The target is Photosystem reaction center subunit H from Methanobrevibacter.

Target sequence: MRIKDELFGKEVLDSEIQIVGKVADVIMDKESYEITDLVIKKSGFSEQIKASENIVPMELVKAIGDKILLKGEDDI

Starting nanobody, numbered sequentially along the chain: QLQLVESGGGLVQAGGSMRLSCAASRNVAVYTVGWHRQAPGKQRELVAKIDKGSTDYADSVKGRFTISRDNTKNTVYLQMNSLKVEDTAVYYCAAGVFYLPGTYWGQGTQVTVSS

Predicted complex (target, then binder):
Amino acid sequence: MRIKDELFGKEVLDSEIQIVGKVADVIMDKESYEITDLVIKKSGFSEQIKASENIVPMELVKAIGDKILLKGEDDI
Amino acid sequence: QLQLVESGGGLVQAGGSMRLSCAASRNVAVYTVGWHRQAPGKQRELVAKIDKGSTDYADSVKGRFTISRDNTKNTVYLQMNSLKVEDTAVYYCAAGVFYLPGTYWGQGTQVTVSS
Repeated sequence: MRIKDELFGKEVLDSEIQIVGKVADVIMDKESYEITDLVIKKSGFSEQIKASENIVPMELVKAIGDKILLKGEDDI
Repeated sequence: QLQLVESGGGLVQAGGSMRLSCAASRNVAVYTVGWHRQAPGKQRELVAKIDKGSTDYADSVKGRFTISRDNTKNTVYLQMNSLKVEDTAVYYCAAGVFYLPGTYWGQGTQVTVSS
């Protein structure tokens, strides 16, 4: 799986299929070399809202397809 | 579903130190965890919070309190140093995930700072 092709820019959805944001970056643990988190940018209400980033541990990812689906309360 | 149990509170003299623990029933690493406190007659206030890679503190406790997490023990700590009488409160552990509704709360632990 190529991260640029398979992750970057993909929409991220919660368990209610609502958009949480888009993948802007990934975080790697430098000791294990594993991808540990997605960095998600949410579209602001207006251009006046600067980049708002949320970090999603990979443990909260339920599925990676055309979209990235996050775990709901029942999945955790 | 997530259960949080606070411990470590009690009586301490001003200037002293105390460490609170918040034991989670499962994987605490995926949650944003915060310590809140409520003094008699006051509103509950956030004291400190930790998520992956960052911590944040109320101005009133910066430099005196430190929040930390031990994922192997599913436990979040609040180290409280240089305690003041105004730190007297019930301290609550709270946890949530930013895209999910709801917040899990512990039962609270009393911290009493005497002069």

All structures and binding changes here are predicted by a computational model, not measured.

Q: The nanobody's Phe98, in the CDR3 loop, rests against the target's Val20, Asn54 and Val56. What does the mutation F98E do?

A: Predicted binding is greatly reduced, and the model finds no reliable way to dock the candidate. A charged glutamate is probably a poor substitute for a nonpolar ring beside two valines. The starting design remains the parent sequence, on which the next candidate is built.

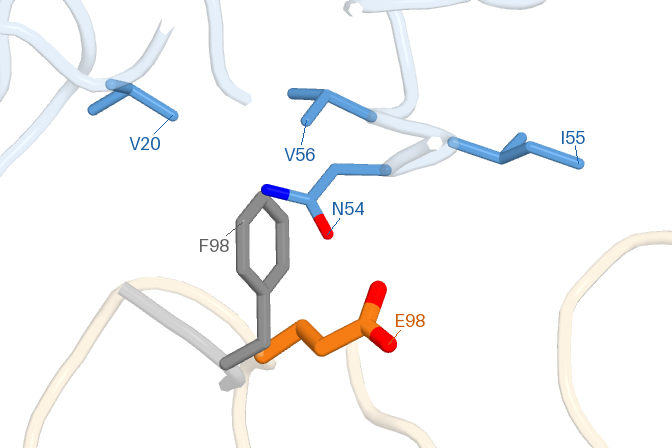
F98E, with the old side chain in gray, the new one in orange, and target residues Val20, Asn54, Ile55 and Val56 in blue. These views use one predicted model apiece and draw its polar contacts as dashes; the text counts only contacts that most of the models share.

Q: What if the same ring, lying on target Val20, Asn54 and Val56, becomes a leucine through F98L?

A: This candidate is also expected to be a much weaker binder, and it is dropped. Its placement on the target is uncertain, but the result suggests that being hydrophobic is not enough: the ring's size or flat shape may matter too.

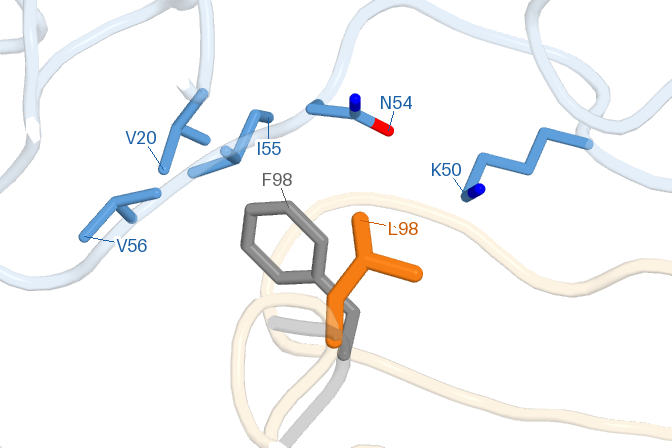
F98L beside target residues Val20, Lys50, Asn54, Ile55 and Val56.

Q: The nanobody's Val97 only grazes target Leu60 and Ile76, while Phe98 covers the patch around Val56. How do V97F and F98H fare together?

A: Predicted binding is far weaker, so neither is kept. No dependable complex emerges. Histidine may be too polar for the valines, or phenylalanine too bulky at position 97, and this pair cannot separate the two explanations.

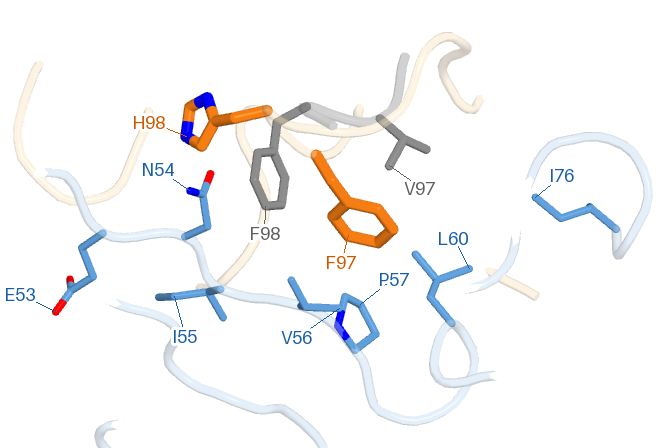
V97F and F98H with target residues Glu53 through Pro57, Leu60 and Ile76.

Q: In CDR1, the nanobody's Val30 touches target Leu60. What happens when V30M is combined with F98D, which replaces the ring on target Val20, Asn54 and Val56?

A: Predicted binding is sharply reduced, and the parent sequence stands. The model cannot settle on a bound arrangement. Aspartate plausibly suffers the same mismatch as glutamate, leaving the effect of Met30 unknown.

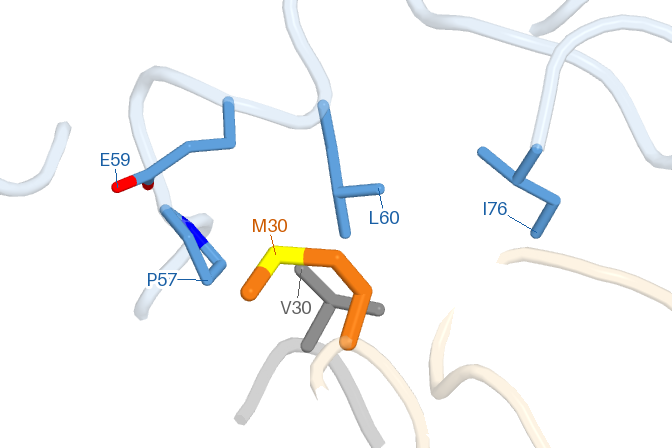
V30M near target residues Pro57, Glu59, Leu60 and Ile76.

Q: How does F98P fare, with proline replacing the phenylalanine that meets target Val20, Asn54 and Val56?

A: Predicted binding is weaker, and the candidate is set aside. It has no trustworthy pose to inspect. Proline presumably cannot cover the same surface, though why it costs less than leucine is unexplained.

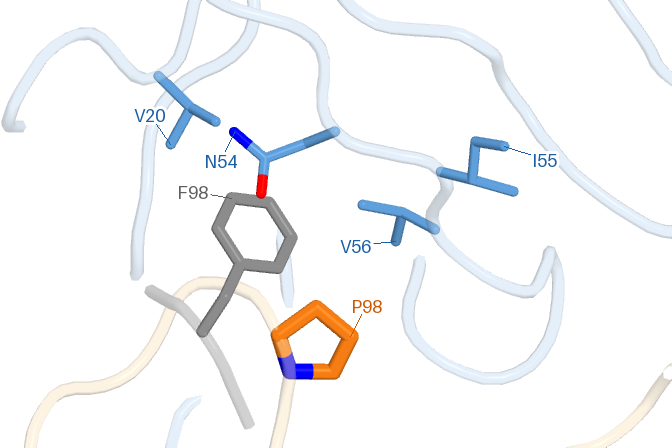
F98P beside target residues Val20, Asn54, Ile55 and Val56.

Q: Ala29, in the nanobody's CDR1, makes only glancing contact with target Pro57. What comes of A29R?

A: Predicted binding is improved, and A29R joins the parent sequence. Arg29 forms salt bridges with the target's Asp37 and Glu59 and also lies against Glu59. The likely reason is that a long, positively charged side chain can pair with acidic groups beyond alanine's reach.

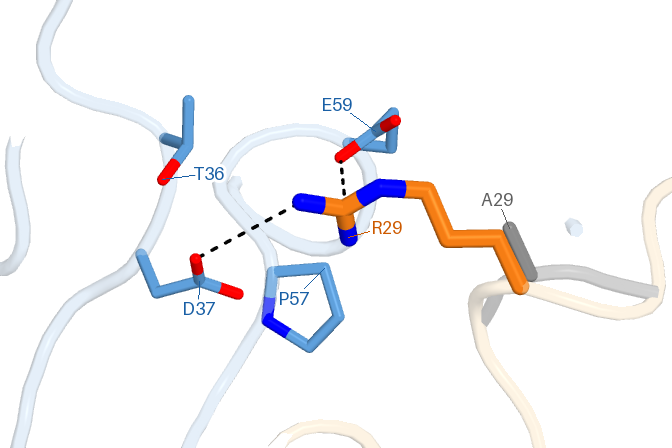
A29R with target residues Thr36, Asp37, Pro57 and Glu59.

Q: In CDR3, Val97 brushes target Leu60 and Ile76, and Gly102 has no consistent partner on the target. What do V97I and G102Q do?

A: The candidate is expected to be a stronger binder, and both mutations carry forward. Ile97 now sits against target Leu60, and Gln102 against target Glu73. Isoleucine's extra carbon may close a small hydrophobic gap, while glutamine offers a side chain where glycine has none. Either or both could account for the gain.

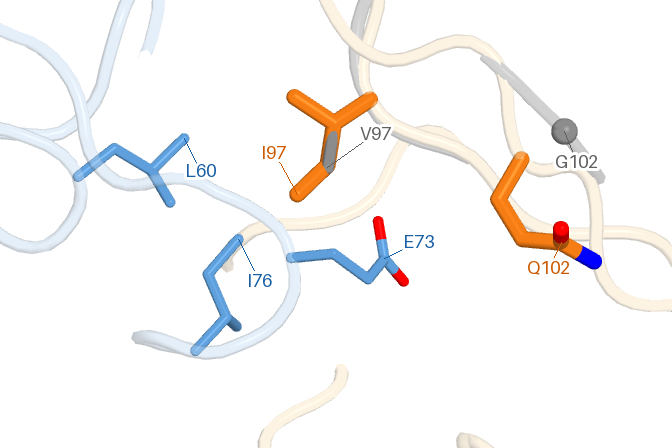
V97I and G102Q with target residues Leu60, Glu73 and Ile76.

Q: The nanobody's Val30 leans on target Leu60, and Lys52 in CDR2 lies against target Asp37 and forms a salt bridge with it. What is the effect of V30Y with K52H?

A: Predicted binding is essentially unchanged, so the parent sequence stays. Tyr30 spreads across target Glu59, Leu60 and Ile76, while His52 gives up Asp37 for target Ile55 and Pro57. Gains and losses may cancel, or each mutation may simply matter little.

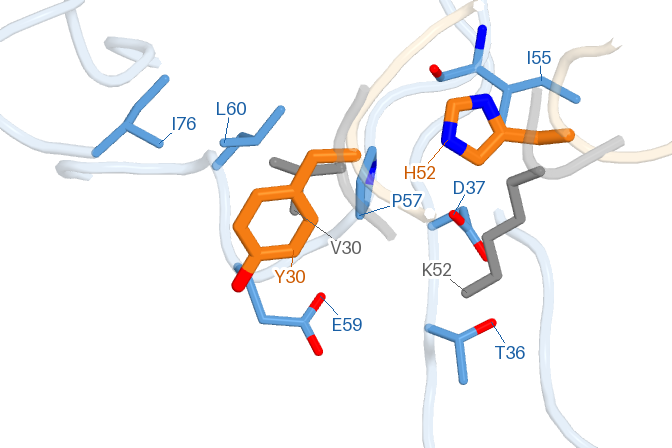
V30Y and K52H among target residues Asp37, Ile55, Pro57, Glu59, Leu60 and Ile76.

Q: The nanobody's Tyr99 contacts target Val20 and Leu70 and hydrogen-bonds to the backbone of Lys71, while Gln102 touches target Glu73. What about Y99Q plus Q102R?

A: Predicted binding is much weaker, and both are discarded. The model cannot place this nanobody with confidence. Arginine would seem compatible with a nearby glutamate, so losing the tyrosine ring is the likelier cause, though the pair does not isolate it.

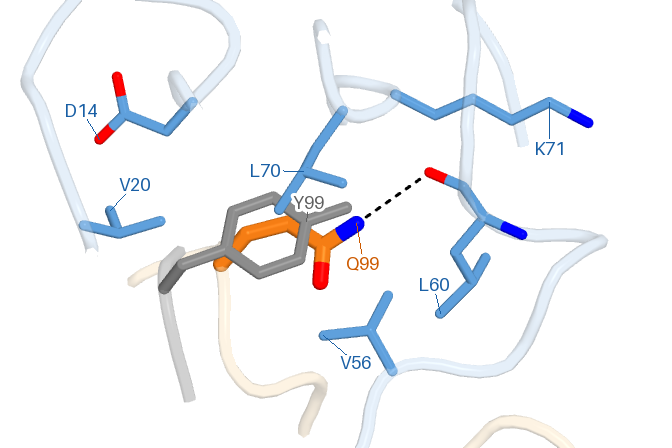
Y99Q among target residues Asp14, Val20, Val56, Leu60, Leu70 and Lys71.

Q: With the nanobody's Val30 on target Leu60 and its Phe98 on target Val20, Asn54 and Val56, what follows from V30L and F98E?

A: Predicted binding is reduced, and the pair is not adopted. Leu30 reaches target Pro57, Glu59 and Leu60, but Glu98 only skims Asn54. Leaving the two target valines uncovered probably outweighs anything the leucine adds.

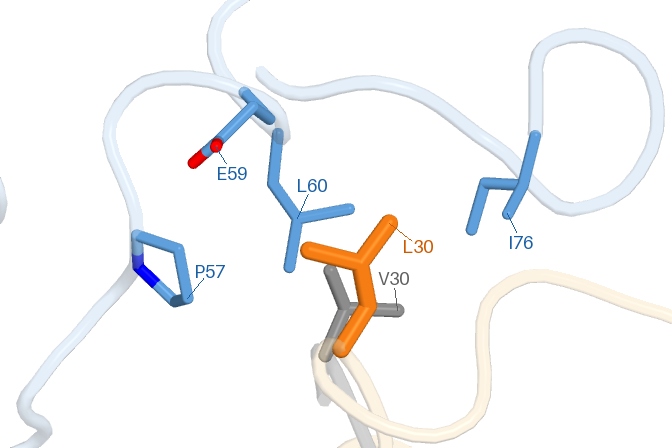
V30L near target residues Pro57, Glu59, Leu60 and Ile76.

Q: The nanobody's Ile97 sits against target Leu60. What does I97F do as a single mutation?

A: The result is expected to be a far weaker binder, so Ile97 stays. No convincing bound structure is found. Since valine and isoleucine are both accommodated here, the site may suit a compact, branched side chain and lack room for a ring.

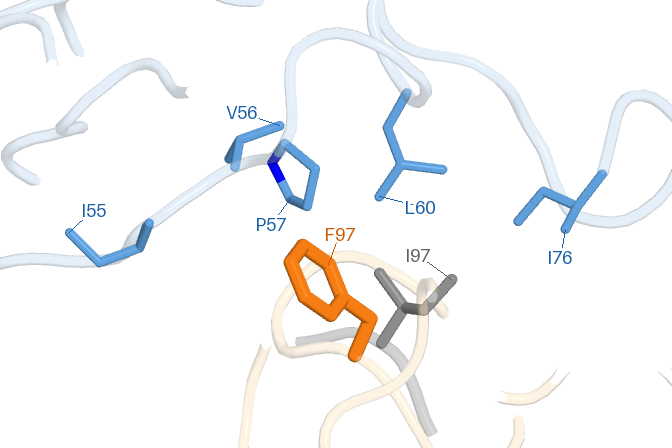
I97F with target residues Ile55, Val56, Pro57, Leu60 and Ile76.

Q: The nanobody's Lys52 touches target Asp37 and pairs with its charge. How does K52S turn out?

A: Predicted binding is stronger, and this candidate becomes the parent sequence. Ser52 hydrogen-bonds to Asp37. The nanobody's Arg29 gains a hydrogen bond to the backbone of target Thr36 and recovers a salt bridge to Asp37 that had lapsed in the parent sequence, while Tyr99 loses contact with target Val20. A small polar residue may give Arg29 more room at this acidic patch while still engaging Asp37 itself.

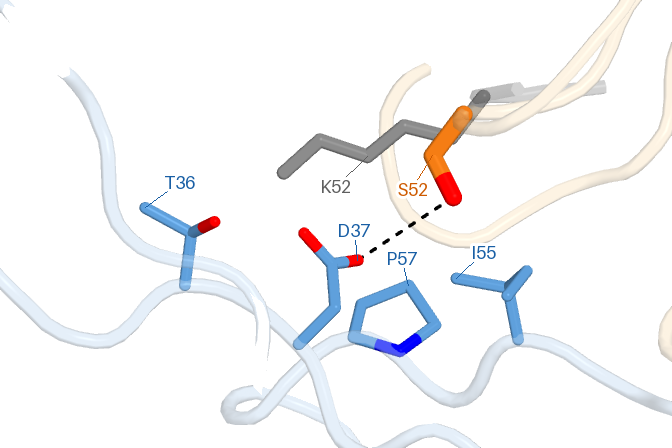
K52S beside target residues Thr36, Asp37, Ile55 and Pro57.

Q: The nanobody's Val30 now contacts target Glu59 and Leu60, and its Leu100 lies over target Gly72. What happens with V30Y and L100F?

A: Predicted binding is reduced, and neither mutation is retained. Tyr30 adds target Ile76 to its contacts, Phe100 spans Gly72, Glu73 and Ile76, and Phe98 picks up target Ile40. These wider contacts do not explain the loss, a reminder that touching more of the target need not mean fitting it better.

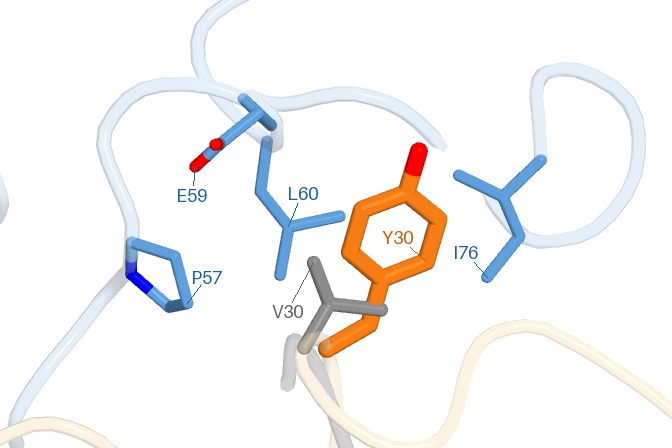
V30Y near target residues Pro57, Glu59, Leu60 and Ile76.

Q: In the current parent sequence, Tyr99 rests on target Asp14 and Leu70 and hydrogen-bonds to the Lys71 backbone. What does Y99M change?

A: Predicted binding is greatly reduced, so the tyrosine stays. Met99 still touches Asp14 and Leu70 and adds target Leu60, but the backbone hydrogen bond is gone. That bond, perhaps together with the rigid ring, appears to supply something a flexible hydrophobic chain cannot.

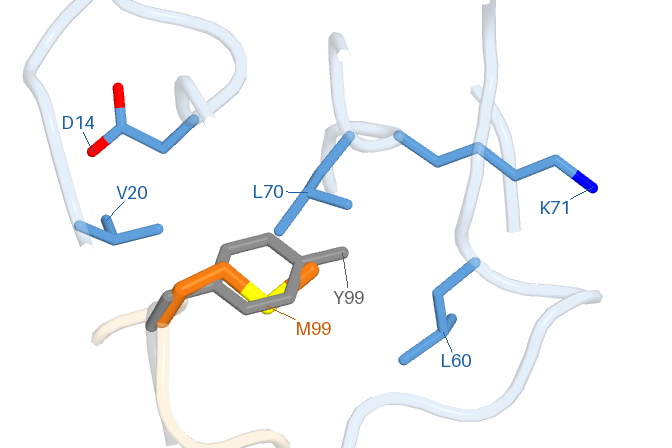
Y99M among target residues Asp14, Val20, Leu60, Leu70 and Lys71.

Q: The nanobody's Phe98 still lies on target Val20, Asn54 and Val56. How does F98L behave in this parent sequence?

A: Once again predicted binding is far weaker, and the mutation is rejected. This time there is a structure to read: Leu98 keeps Asn54 but loses both valines. That supports the idea that leucine lacks the reach to span the patch.

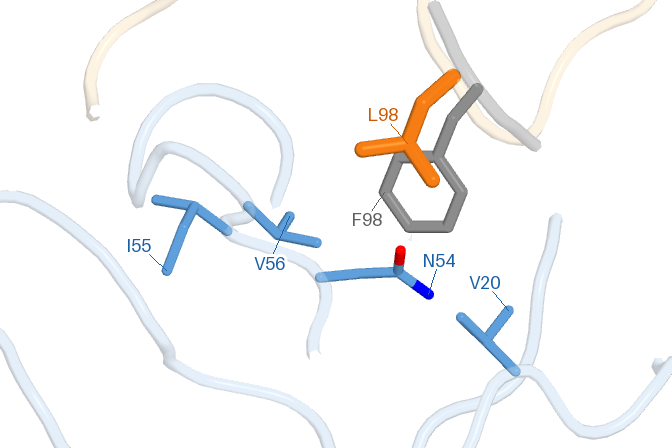
F98L beside target residues Val20, Asn54, Ile55 and Val56.

Q: And what of F98G, which puts glycine where the ring meets target Val20, Asn54 and Val56?

A: This candidate is expected to be a much weaker binder and goes no further. Gly98 makes no lasting contact with the target, and the neighboring Tyr99 loses its contact with target Asp14. Besides vacating the patch, glycine may loosen the CDR3 loop.

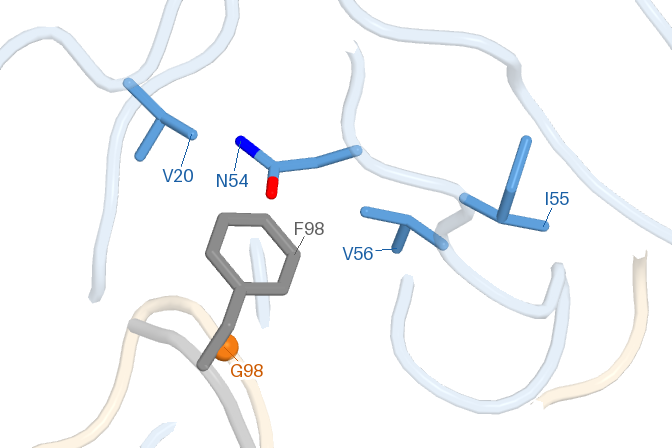
F98G with target residues Val20, Asn54, Ile55 and Val56.

Q: V30L alters the nanobody valine on target Glu59 and Leu60, and F98P alters the ring on target Val20, Asn54 and Val56. How do they fare together?

A: Predicted binding is weaker, leaving the parent sequence in place. Leu30 keeps the same partners as valine, while Pro98 only brushes target Asn54, Ile55, Val56 and Leu60. Elsewhere, the nanobody's Asp51 gains target Ile55, Ile97 gains target Ile76, Tyr99 trades target Asp14 for Val20, and Leu100 leaves target Gly72. The interface seems to shift without fully making up for the missing ring.

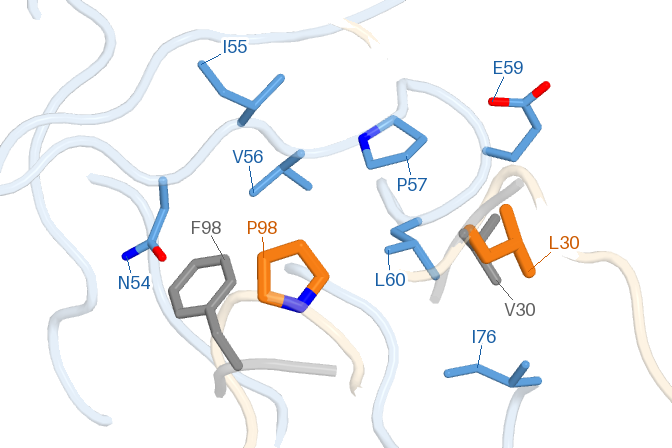
V30L and F98P with target residues Asn54 through Pro57, Glu59, Leu60 and Ile76.

Q: The nanobody's Tyr31, in CDR1, lightly touches target Ile76, while Tyr99 contacts target Asp14 and Leu70 and bonds to the Lys71 backbone. What do Y31W and Y99P do?

A: Predicted binding is sharply reduced, and neither is kept. The model offers no reliable complex. Proline removes the tyrosine's ring and hydroxyl and constrains the backbone, which fits the other losses at position 99, but a contribution from Trp31 cannot be excluded.

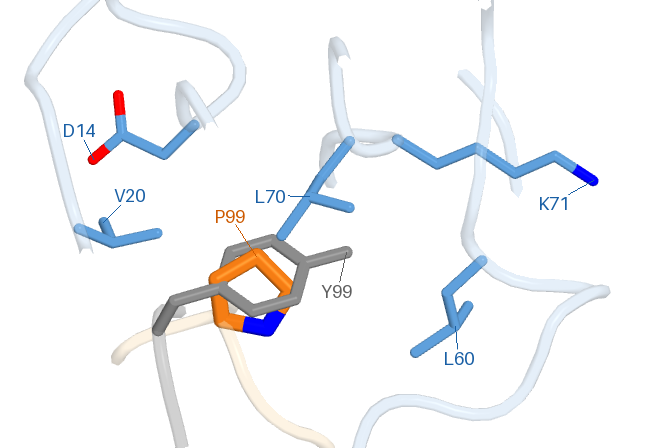
Y99P among target residues Asp14, Val20, Leu60, Leu70 and Lys71.

The best design overall carries A29R, K52S, V97I and G102Q. It is expected to be a much stronger binder than the starting nanobody, although confidence in its modelled interface is moderate.

Its sequence is: QLQLVESGGGLVQAGGSMRLSCAASRNVRVYTVGWHRQAPGKQRELVAKIDSGSTDYADSVKGRFTISRDNTKNTVYLQMNSLKVEDTAVYYCAAGIFYLPQTYWGQGTQVTVSS

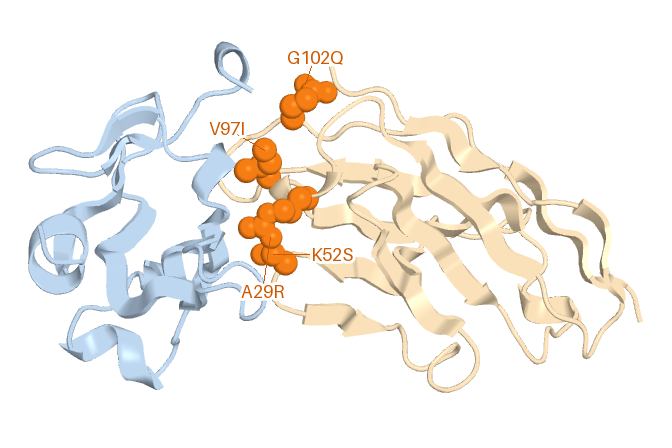
The whole final complex, with the target in pale blue, the nanobody in pale orange, and the side chains that differ from the start as orange spheres.

Against this target, the predictions favor an aromatic pair in the nanobody's CDR3. Phe98 covers target Val20, Asn54 and Val56, while Tyr99 lies against target Asp14 and Leu70 and hydrogen-bonds to the Lys71 backbone. Every candidate that replaces either has weaker predicted binding. Beside them, the model prefers a branched Ile97 on target Leu60 together with Gln102 on target Glu73, a benefit seen only as a pair.

At the target's acidic Asp37 and Glu59, the predictions favor a long, positive arginine at nanobody position 29 and a small, hydrogen-bonding serine at 52. The remaining contacts come from the nanobody's Val30 on target Glu59 and Leu60, Leu100 on target Gly72, and hydrogen bonds from Arg26 to the target's Ile76 backbone and from Tyr104 to target Glu73.

The predictions argue against acidic, small or aliphatic residues at 98, against giving up the tyrosine at 99, and against a bulky ring at 97. Larger side chains at 30 and 100, tried only alongside other mutations, show no predicted advantage even when they touch more of the target.